Client: My target is the bacterial hydrogenase maturation factor HypA: MHEASITESLLSLALEKATEAQAKKIISINLVVGELSGVVGDCVQFYFDAISRGTIADGAKLCFETKPTQIRCRKCQSVFTPADHEWSCPQCHETSVEIVTGRECYMESIEVE

My starting antibody Fv is: VH: QVQLQESGPGLVKPSETLSLTCTVSGFSVSEYTNHWVRQAPGKGLEWLGVIYQFGSTDYNTPFTSRLTISVDTSKNQFSLKLSSVTAADTAVYYCARGSYGYFDHWGQGTLVTVSS VL: EIVLTQSPDFQSVTPKEKVTITCRASQSIGFLLHWYQQKPDQSPKLLIKHASVLESGIPSRFSGSGSGTDFTLTINSLEAEDAATYYCQQALSRTLTFGQGTKLEIK

The predicted pose of the binder on its target:
Amino acid sequence: MHEASITESLLSLALEKATEAQAKKIISINLVVGELSGVVGDCVQFYFDAISRGTIADGAKLCFETKPTQIRCRKCQSVFTPADHEWSCPQCHETSVEIVTGRECYMESIEVE
Amino acid sequence: QVQLQESGPGLVKPSETLSLTCTVSGFSVSEYTNHWVRQAPGKGLEWLGVIYQFGSTDYNTPFTSRLTISVDTSKNQFSLKLSSVTAADTAVYYCARGSYGYFDHWGQGTLVTVSS
Amino acid sequence: EIVLTQSPDFQSVTPKEKVTITCRASQSIGFLLHWYQQKPDQSPKLLIKHASVLESGIPSRFSGSGSGTDFTLTINSLEAEDAATYYCQQALSRTLTFGQGTKLEIK
């Protein structure tokens, strides 16, 4: 499952970073996720709580910062936020676009004791 | 190569303590969760408990008063003690390595018979 | 306690047929459901983790599906060596539980 794999990678990375910092416990984990990432935060928290048992990440809170989608028109280079069902350029109506932001999925920081 | 091997007495008298050791190789007992699972003859699998990486434990409800799981990191072993055994505790006992809640490696199992 | 109920308890099957085994959880467990195969006189072997992810070294004729409370193990073309007992196992609760098992025999 997609969320299970993401959650396992998250836990592994958080434990690695906490160990490098010689932390005794992870209190929270701050994540940056884009709207296009496919990450459902509640699903990740659900699985994280189950798989983190017995580690220093047990009981840690996942905090999600959502990044909006921004796309660039390949024709006129205008950067815009698309409407839900409309990705064409508002200036020139071109449909050839590239994604600038919105696909992020990374751990920004952890809070430790 | 990851391996787990159970060892201990095959016969235990009623009311005594069943004691088993799992010796692991190819990984450190402190890197994973370590579990005991048993299977009575002709029956299904029964999870007994776990010792976590930091030494805490969880036991299946019926066993909370009788079961102790412990670890010896210097010998790369973890152990089970089940007190006050009866014939109902006759089973094949497996040790297993846990990853994210699933058991990816199992020992061969050892039959323990509780009999006078 | 989370109870896992498998169906059927027993099935006699012909080689090369498709076999479906189900596991139902007494409450939602998301995708925290794993499948094991146990051949006679052997240790259990992990087949599928997280409901649908095939374990390394397991033949592709095995697949898993489902989420929440209803899960399915499928063997697309049964081989004689697949005669075994199959168990589901949940990992949502601190108390891990197995289903009662489904025994497959070759007809």

How does it sit?

Consultant: All structures and outcomes here are computed predictions, so real binding may differ. Numbering runs sequentially along each chain, and I mark antibody residues as heavy or light.

Against the target's helices, heavy Tyr100 meets Glu8 and Ile51, light His50 meets Ala4, and light Phe31, Leu32 and Leu92 cover the target's Phe46 and Tyr47. Heavy Tyr52 and Phe54 lie along the target stretch from Arg53 to Ile56, mostly loop. Light Leu92 and Ser93 make backbone hydrogen bonds to target Arg53, and light Arg94 rests against it.

Client: What about heavy Phe54Asn, in CDR-H2? The ring touches target Thr55 and Ile56.

Consultant: The modelled interaction gets stronger, and this becomes the working design. Heavy Asn54 settles against target Gly54 with a hydrogen bond between their backbones, while heavy Tyr102 gains packing and a hydrogen bond with target Glu8. A smaller, polar residue probably lets the loops fit more closely.

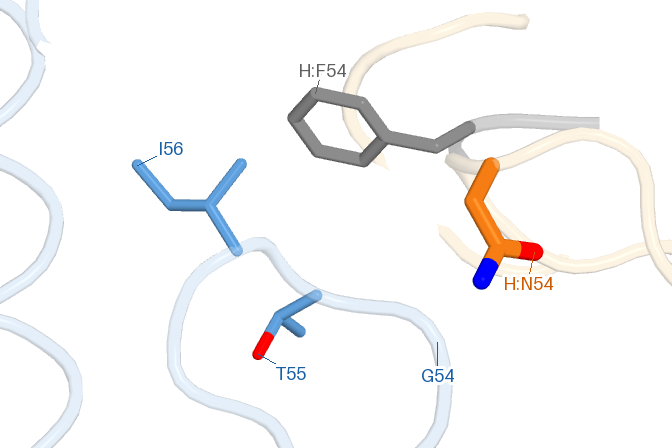
Heavy Phe54Asn beside target Gly54, Thr55 and Ile56, with the old side chain gray, the new one orange and the target blue. In every panel, a dashed line is a polar contact in that particular model; the text counts only contacts that most of the models share.

Client: And light Val53Thr + Arg94Asp? The valine grazes target Ser5, and the arginine lies against target Arg53.

Consultant: This mutant ranks far lower, and no reliable pose emerges. An opposite charge near target Arg53 looks attractive on paper, but there are no contacts to interpret, and the pair cannot show which replacement is responsible.

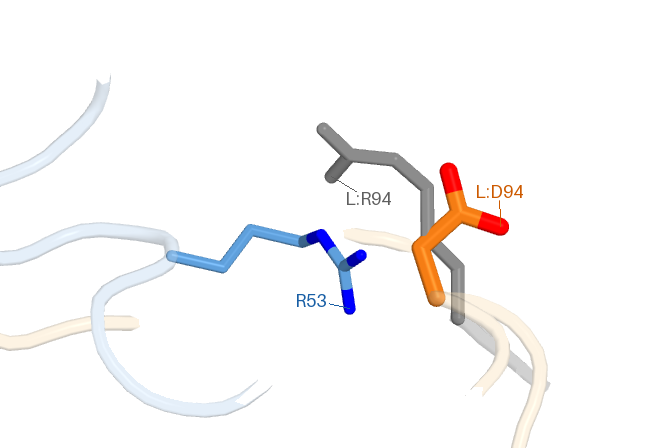
Light Arg94Asp beside target Arg53.

Client: What of heavy Tyr100Ala + light Phe31Pro? The CDR-H3 tyrosine now touches target Glu8, Leu11 and Ile51, and the CDR-L1 phenylalanine meets target His2 and Tyr47.

Consultant: The pair is predicted to be tolerated, with no gain, so the working design stays. Heavy Ala100 still reaches target Glu8 and Ile51. Light Pro31 keeps its packing against target Tyr47 but loses a backbone hydrogen bond. Neither ring seems essential in this combination.

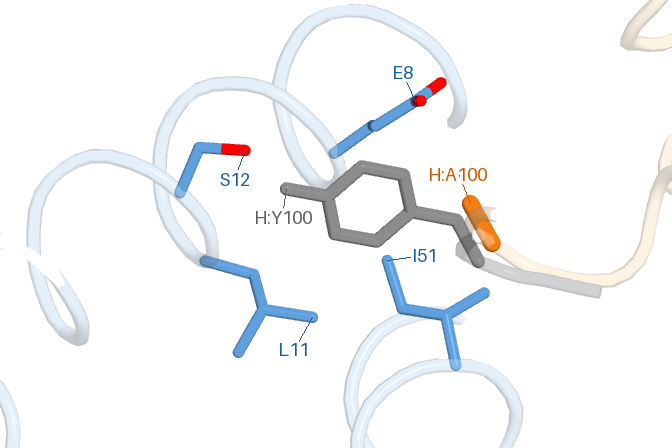
Heavy Tyr100Ala with target Glu8, Leu11, Ser12 and Ile51.

Client: How does light Gly30Arg + Leu32Phe fare? The glycine skims target Tyr47, and the leucine leans on it.

Consultant: It is predicted to impair binding severely. The antibody cannot be placed with confidence, so crowding from the larger side chains is only a guess.

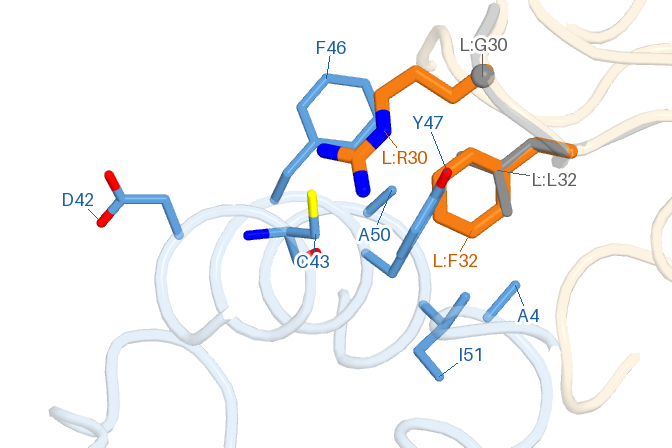
Light Gly30Arg + Leu32Phe laid onto the working design's pose, near target Phe46, Tyr47, Ala50 and Ile51.

Client: Suppose the only replacement is light Arg94Phe, at the CDR-L3 contact with target Arg53?

Consultant: The modelled interaction gets much weaker, with no dependable pose. The arginine apparently supplies something a hydrophobic ring cannot, despite the neighboring positive charge.

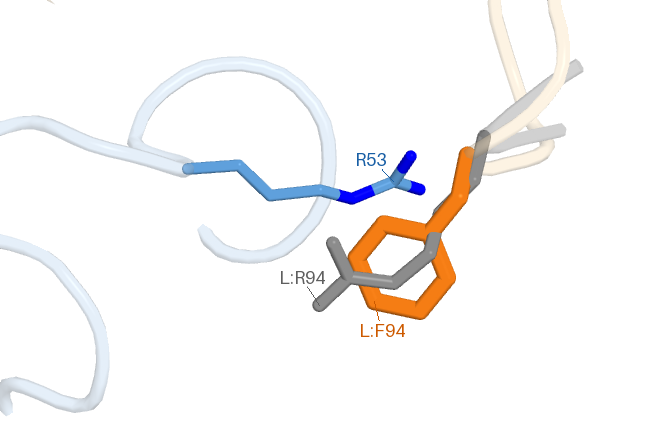
Light Arg94Phe beside target Arg53.

Client: And heavy Tyr100Gly + light His50Asn? The tyrosine covers target Glu8, Leu11 and Ile51, while the CDR-L2 histidine touches target Ala4 and hydrogen-bonds to Glu8.

Consultant: Together they are predicted to be very damaging. Light Asn50 preserves the histidine's contacts, whereas heavy Gly100 only brushes target Ile51. Lost packing against the helices is a plausible cause, though neither replacement is isolated.

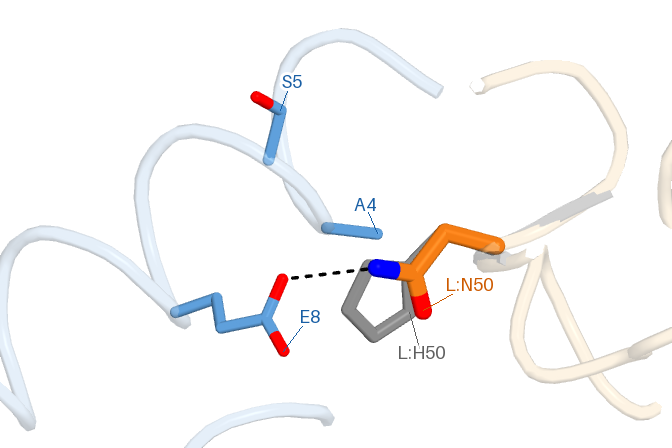
Light His50Asn with target Ala4, Ser5 and Glu8.

Client: What does heavy Tyr100Arg do on that patch of target Glu8, Leu11 and Ile51?

Consultant: It ranks far below the working design. The arginine reaches target Leu11 and Ile51 and hydrogen-bonds to Ser12, but both it and heavy Tyr102 lose contact with target Glu8. A charged group may suit this partly hydrophobic surface poorly, even with a new hydrogen bond.

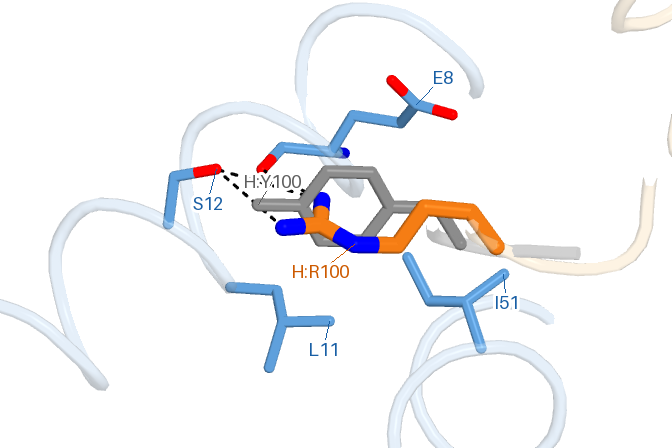
Heavy Tyr100Arg among target Glu8, Leu11, Ser12 and Ile51.

Client: How about light Phe31Tyr + Leu32Phe? Both old residues touch target Tyr47, and the phenylalanine also reaches His2.

Consultant: Predicted binding is much weaker. Light Tyr31 holds target Tyr47 but loses His2, while light Phe32 spreads across target Ala4, Tyr47, Ala50 and Ile51. That broader contact does not explain the drop. Both mutants containing light Leu32Phe fare badly, which casts suspicion on bulk there without proving it.

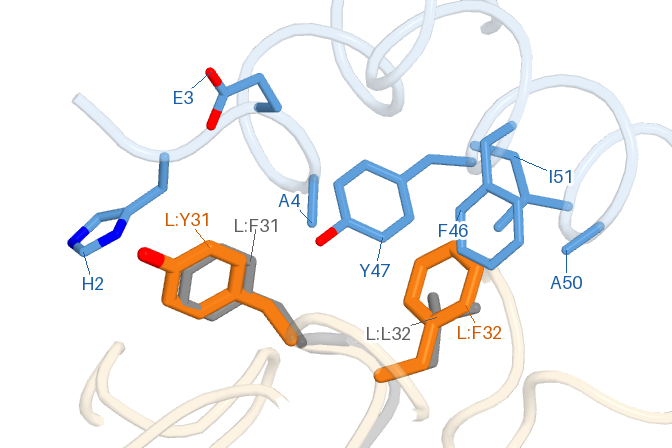
Light Phe31Tyr + Leu32Phe near target His2, Ala4, Tyr47, Ala50 and Ile51.

Client: What about heavy Gln53Ile + light Ser52Thr? The glutamine has only glancing contact with target Arg53, Gly54 and Thr55, and the serine hydrogen-bonds to target His2.

Consultant: This pair is predicted to improve binding, and both replacements enter the working design. Heavy Ile53 lies against target Thr55, and its backbone hydrogen-bonds to that of Gly54. Light Thr52 has no persistent target contact. A snugger CDR-H2 may be the reason, but the credit belongs to the pair.

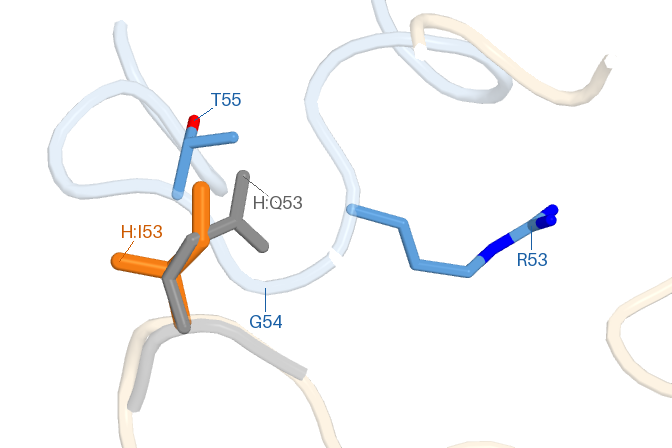
Heavy Gln53Ile alongside target Arg53, Gly54 and Thr55.

Client: And heavy Tyr100Asn, where the ring still covers target Glu8, Leu11 and Ile51?

Consultant: The ranking falls steeply, and the pose is uncertain. Since alanine is tolerated in its paired mutant, I suspect polarity more than the loss of size.

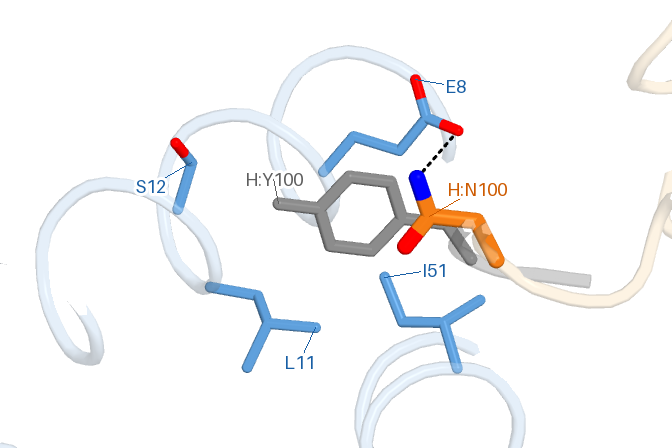
Heavy Tyr100Asn with target Glu8, Leu11, Ser12 and Ile51.

Client: Light Ser93 makes a backbone hydrogen bond to target Arg53. What happens with light Ser93Asp?

Consultant: The mutant ranks about level and is not carried forward. The aspartate loses that bond and scarcely reaches target Arg53, suggesting that this particular bond is dispensable.

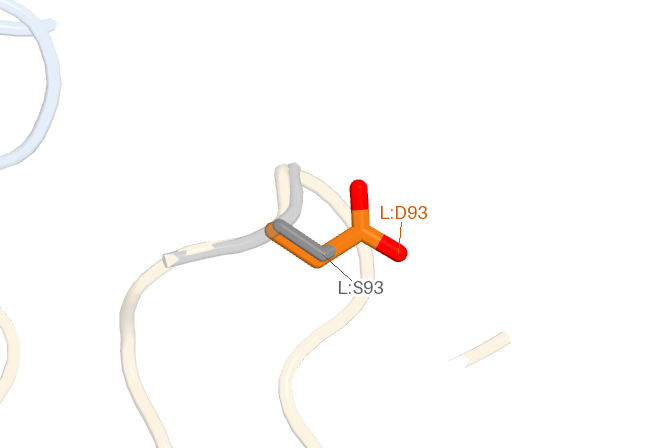
Light Ser93Asp, with no target residue near enough to draw.

Client: What if light Arg94Trp replaces the arginine resting against target Arg53?

Consultant: That is predicted to be highly damaging. Tryptophan still contacts target Arg53, but heavy Asn54 loses its packing against target Gly54. Contact alone seems insufficient here. Arginines can stack despite their like charges, which might explain the preference.

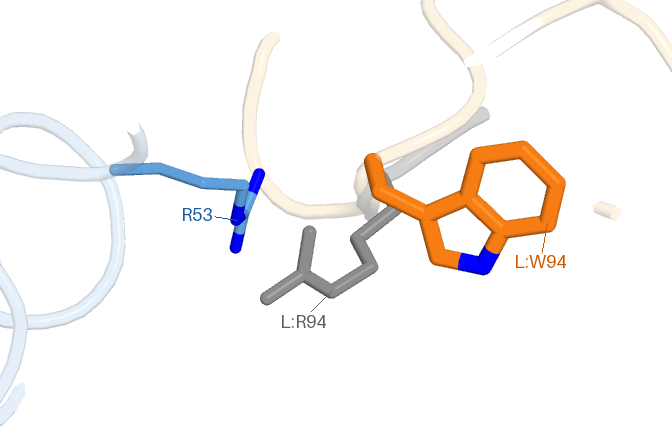
Light Arg94Trp beside target Arg53.

Client: And heavy Asn54Thr + light Ala91Glu? The asparagine sits against target Gly54, backbone bonded to backbone, and the alanine lightly touches target Ala50 and Arg53.

Consultant: The modelled interaction weakens sharply. Heavy Thr54 keeps the backbone bond but shifts its packing to target Thr55, and light Glu91 gains a backbone hydrogen bond to target Arg53. Either the shift or the cost of accommodating a larger, charged residue could be responsible.

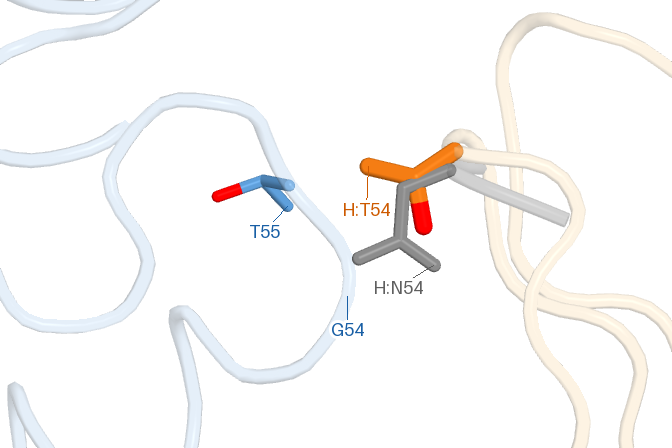
Heavy Asn54Thr near target Gly54 and Thr55.

Client: What about light Phe31Glu? The phenylalanine currently lies against target Tyr47 and makes a backbone hydrogen bond to it.

Consultant: It is predicted to be advantageous and joins the working design. Glutamate keeps those contacts, reaches target His2 and Ala4, and hydrogen-bonds to the Ala4 backbone. Carboxylates suit the exposed backbone amides at the start of a helix, which may outweigh repulsion from nearby target Glu3.

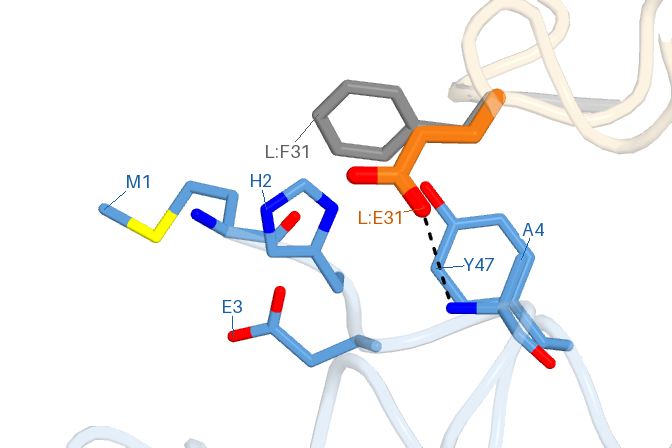
Light Phe31Glu with target His2, Glu3, Ala4 and Tyr47.

Client: And light Ser93Ala, at the serine with the backbone bond to target Arg53?

Consultant: Predicted binding is essentially unchanged, so serine stays. Alanine keeps the bond, suggesting that the hydroxyl contributes little.

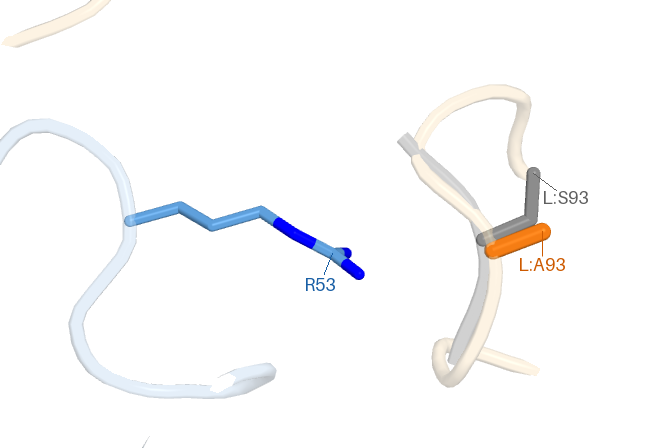
Light Ser93Ala beside target Arg53.

Client: Which design comes out best overall?

Consultant: The one carrying heavy Gln53Ile + Phe54Asn and light Phe31Glu + Ser52Thr. It ranks far higher than the start, and its interface is confidently predicted.

Its sequence is: VH: QVQLQESGPGLVKPSETLSLTCTVSGFSVSEYTNHWVRQAPGKGLEWLGVIYINGSTDYNTPFTSRLTISVDTSKNQFSLKLSSVTAADTAVYYCARGSYGYFDHWGQGTLVTVSS VL: EIVLTQSPDFQSVTPKEKVTITCRASQSIGELLHWYQQKPDQSPKLLIKHATVLESGIPSRFSGSGSGTDFTLTINSLEAEDAATYYCQQALSRTLTFGQGTKLEIK

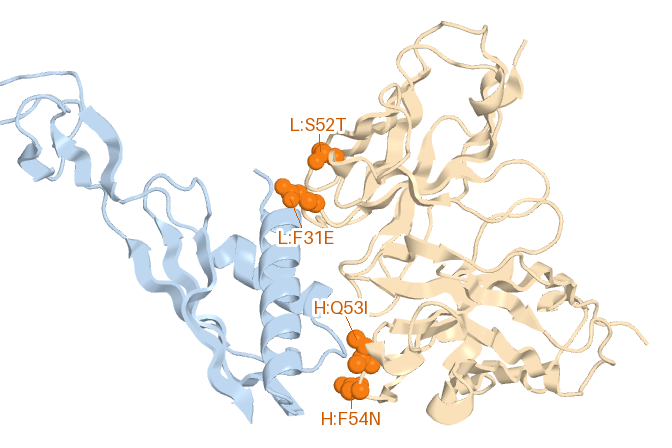
The final complex, with the target pale blue, the antibody pale orange and side chains that differ from the start as orange spheres.

Client: So what does this target want from a binder?

Consultant: Along the target loop from Arg53 to Thr55, the predictions favor heavy Tyr52, Ile53 and Asn54, combining packing with backbone hydrogen bonds to target Gly54. Beside target Arg53 they favor arginine at light 94, while light 93 accepts serine, alanine or aspartate.

On the helices, they favor nonpolar contact from heavy 100, supplied by tyrosine or perhaps alanine, and glutamate at light 31 to meet the target's Ala4 backbone. The best design also has heavy Tyr102 and light His50 hydrogen-bonding to target Glu8, with light Leu32 and Leu92 against target Tyr47 and Phe46, respectively.

They argue against arginine or asparagine at heavy 100 and phenylalanine or tryptophan at light 94. Heavy Gly100 and Thr54, and light Phe32, Glu91 and Asp94, also deserve caution, though each appears only alongside another replacement.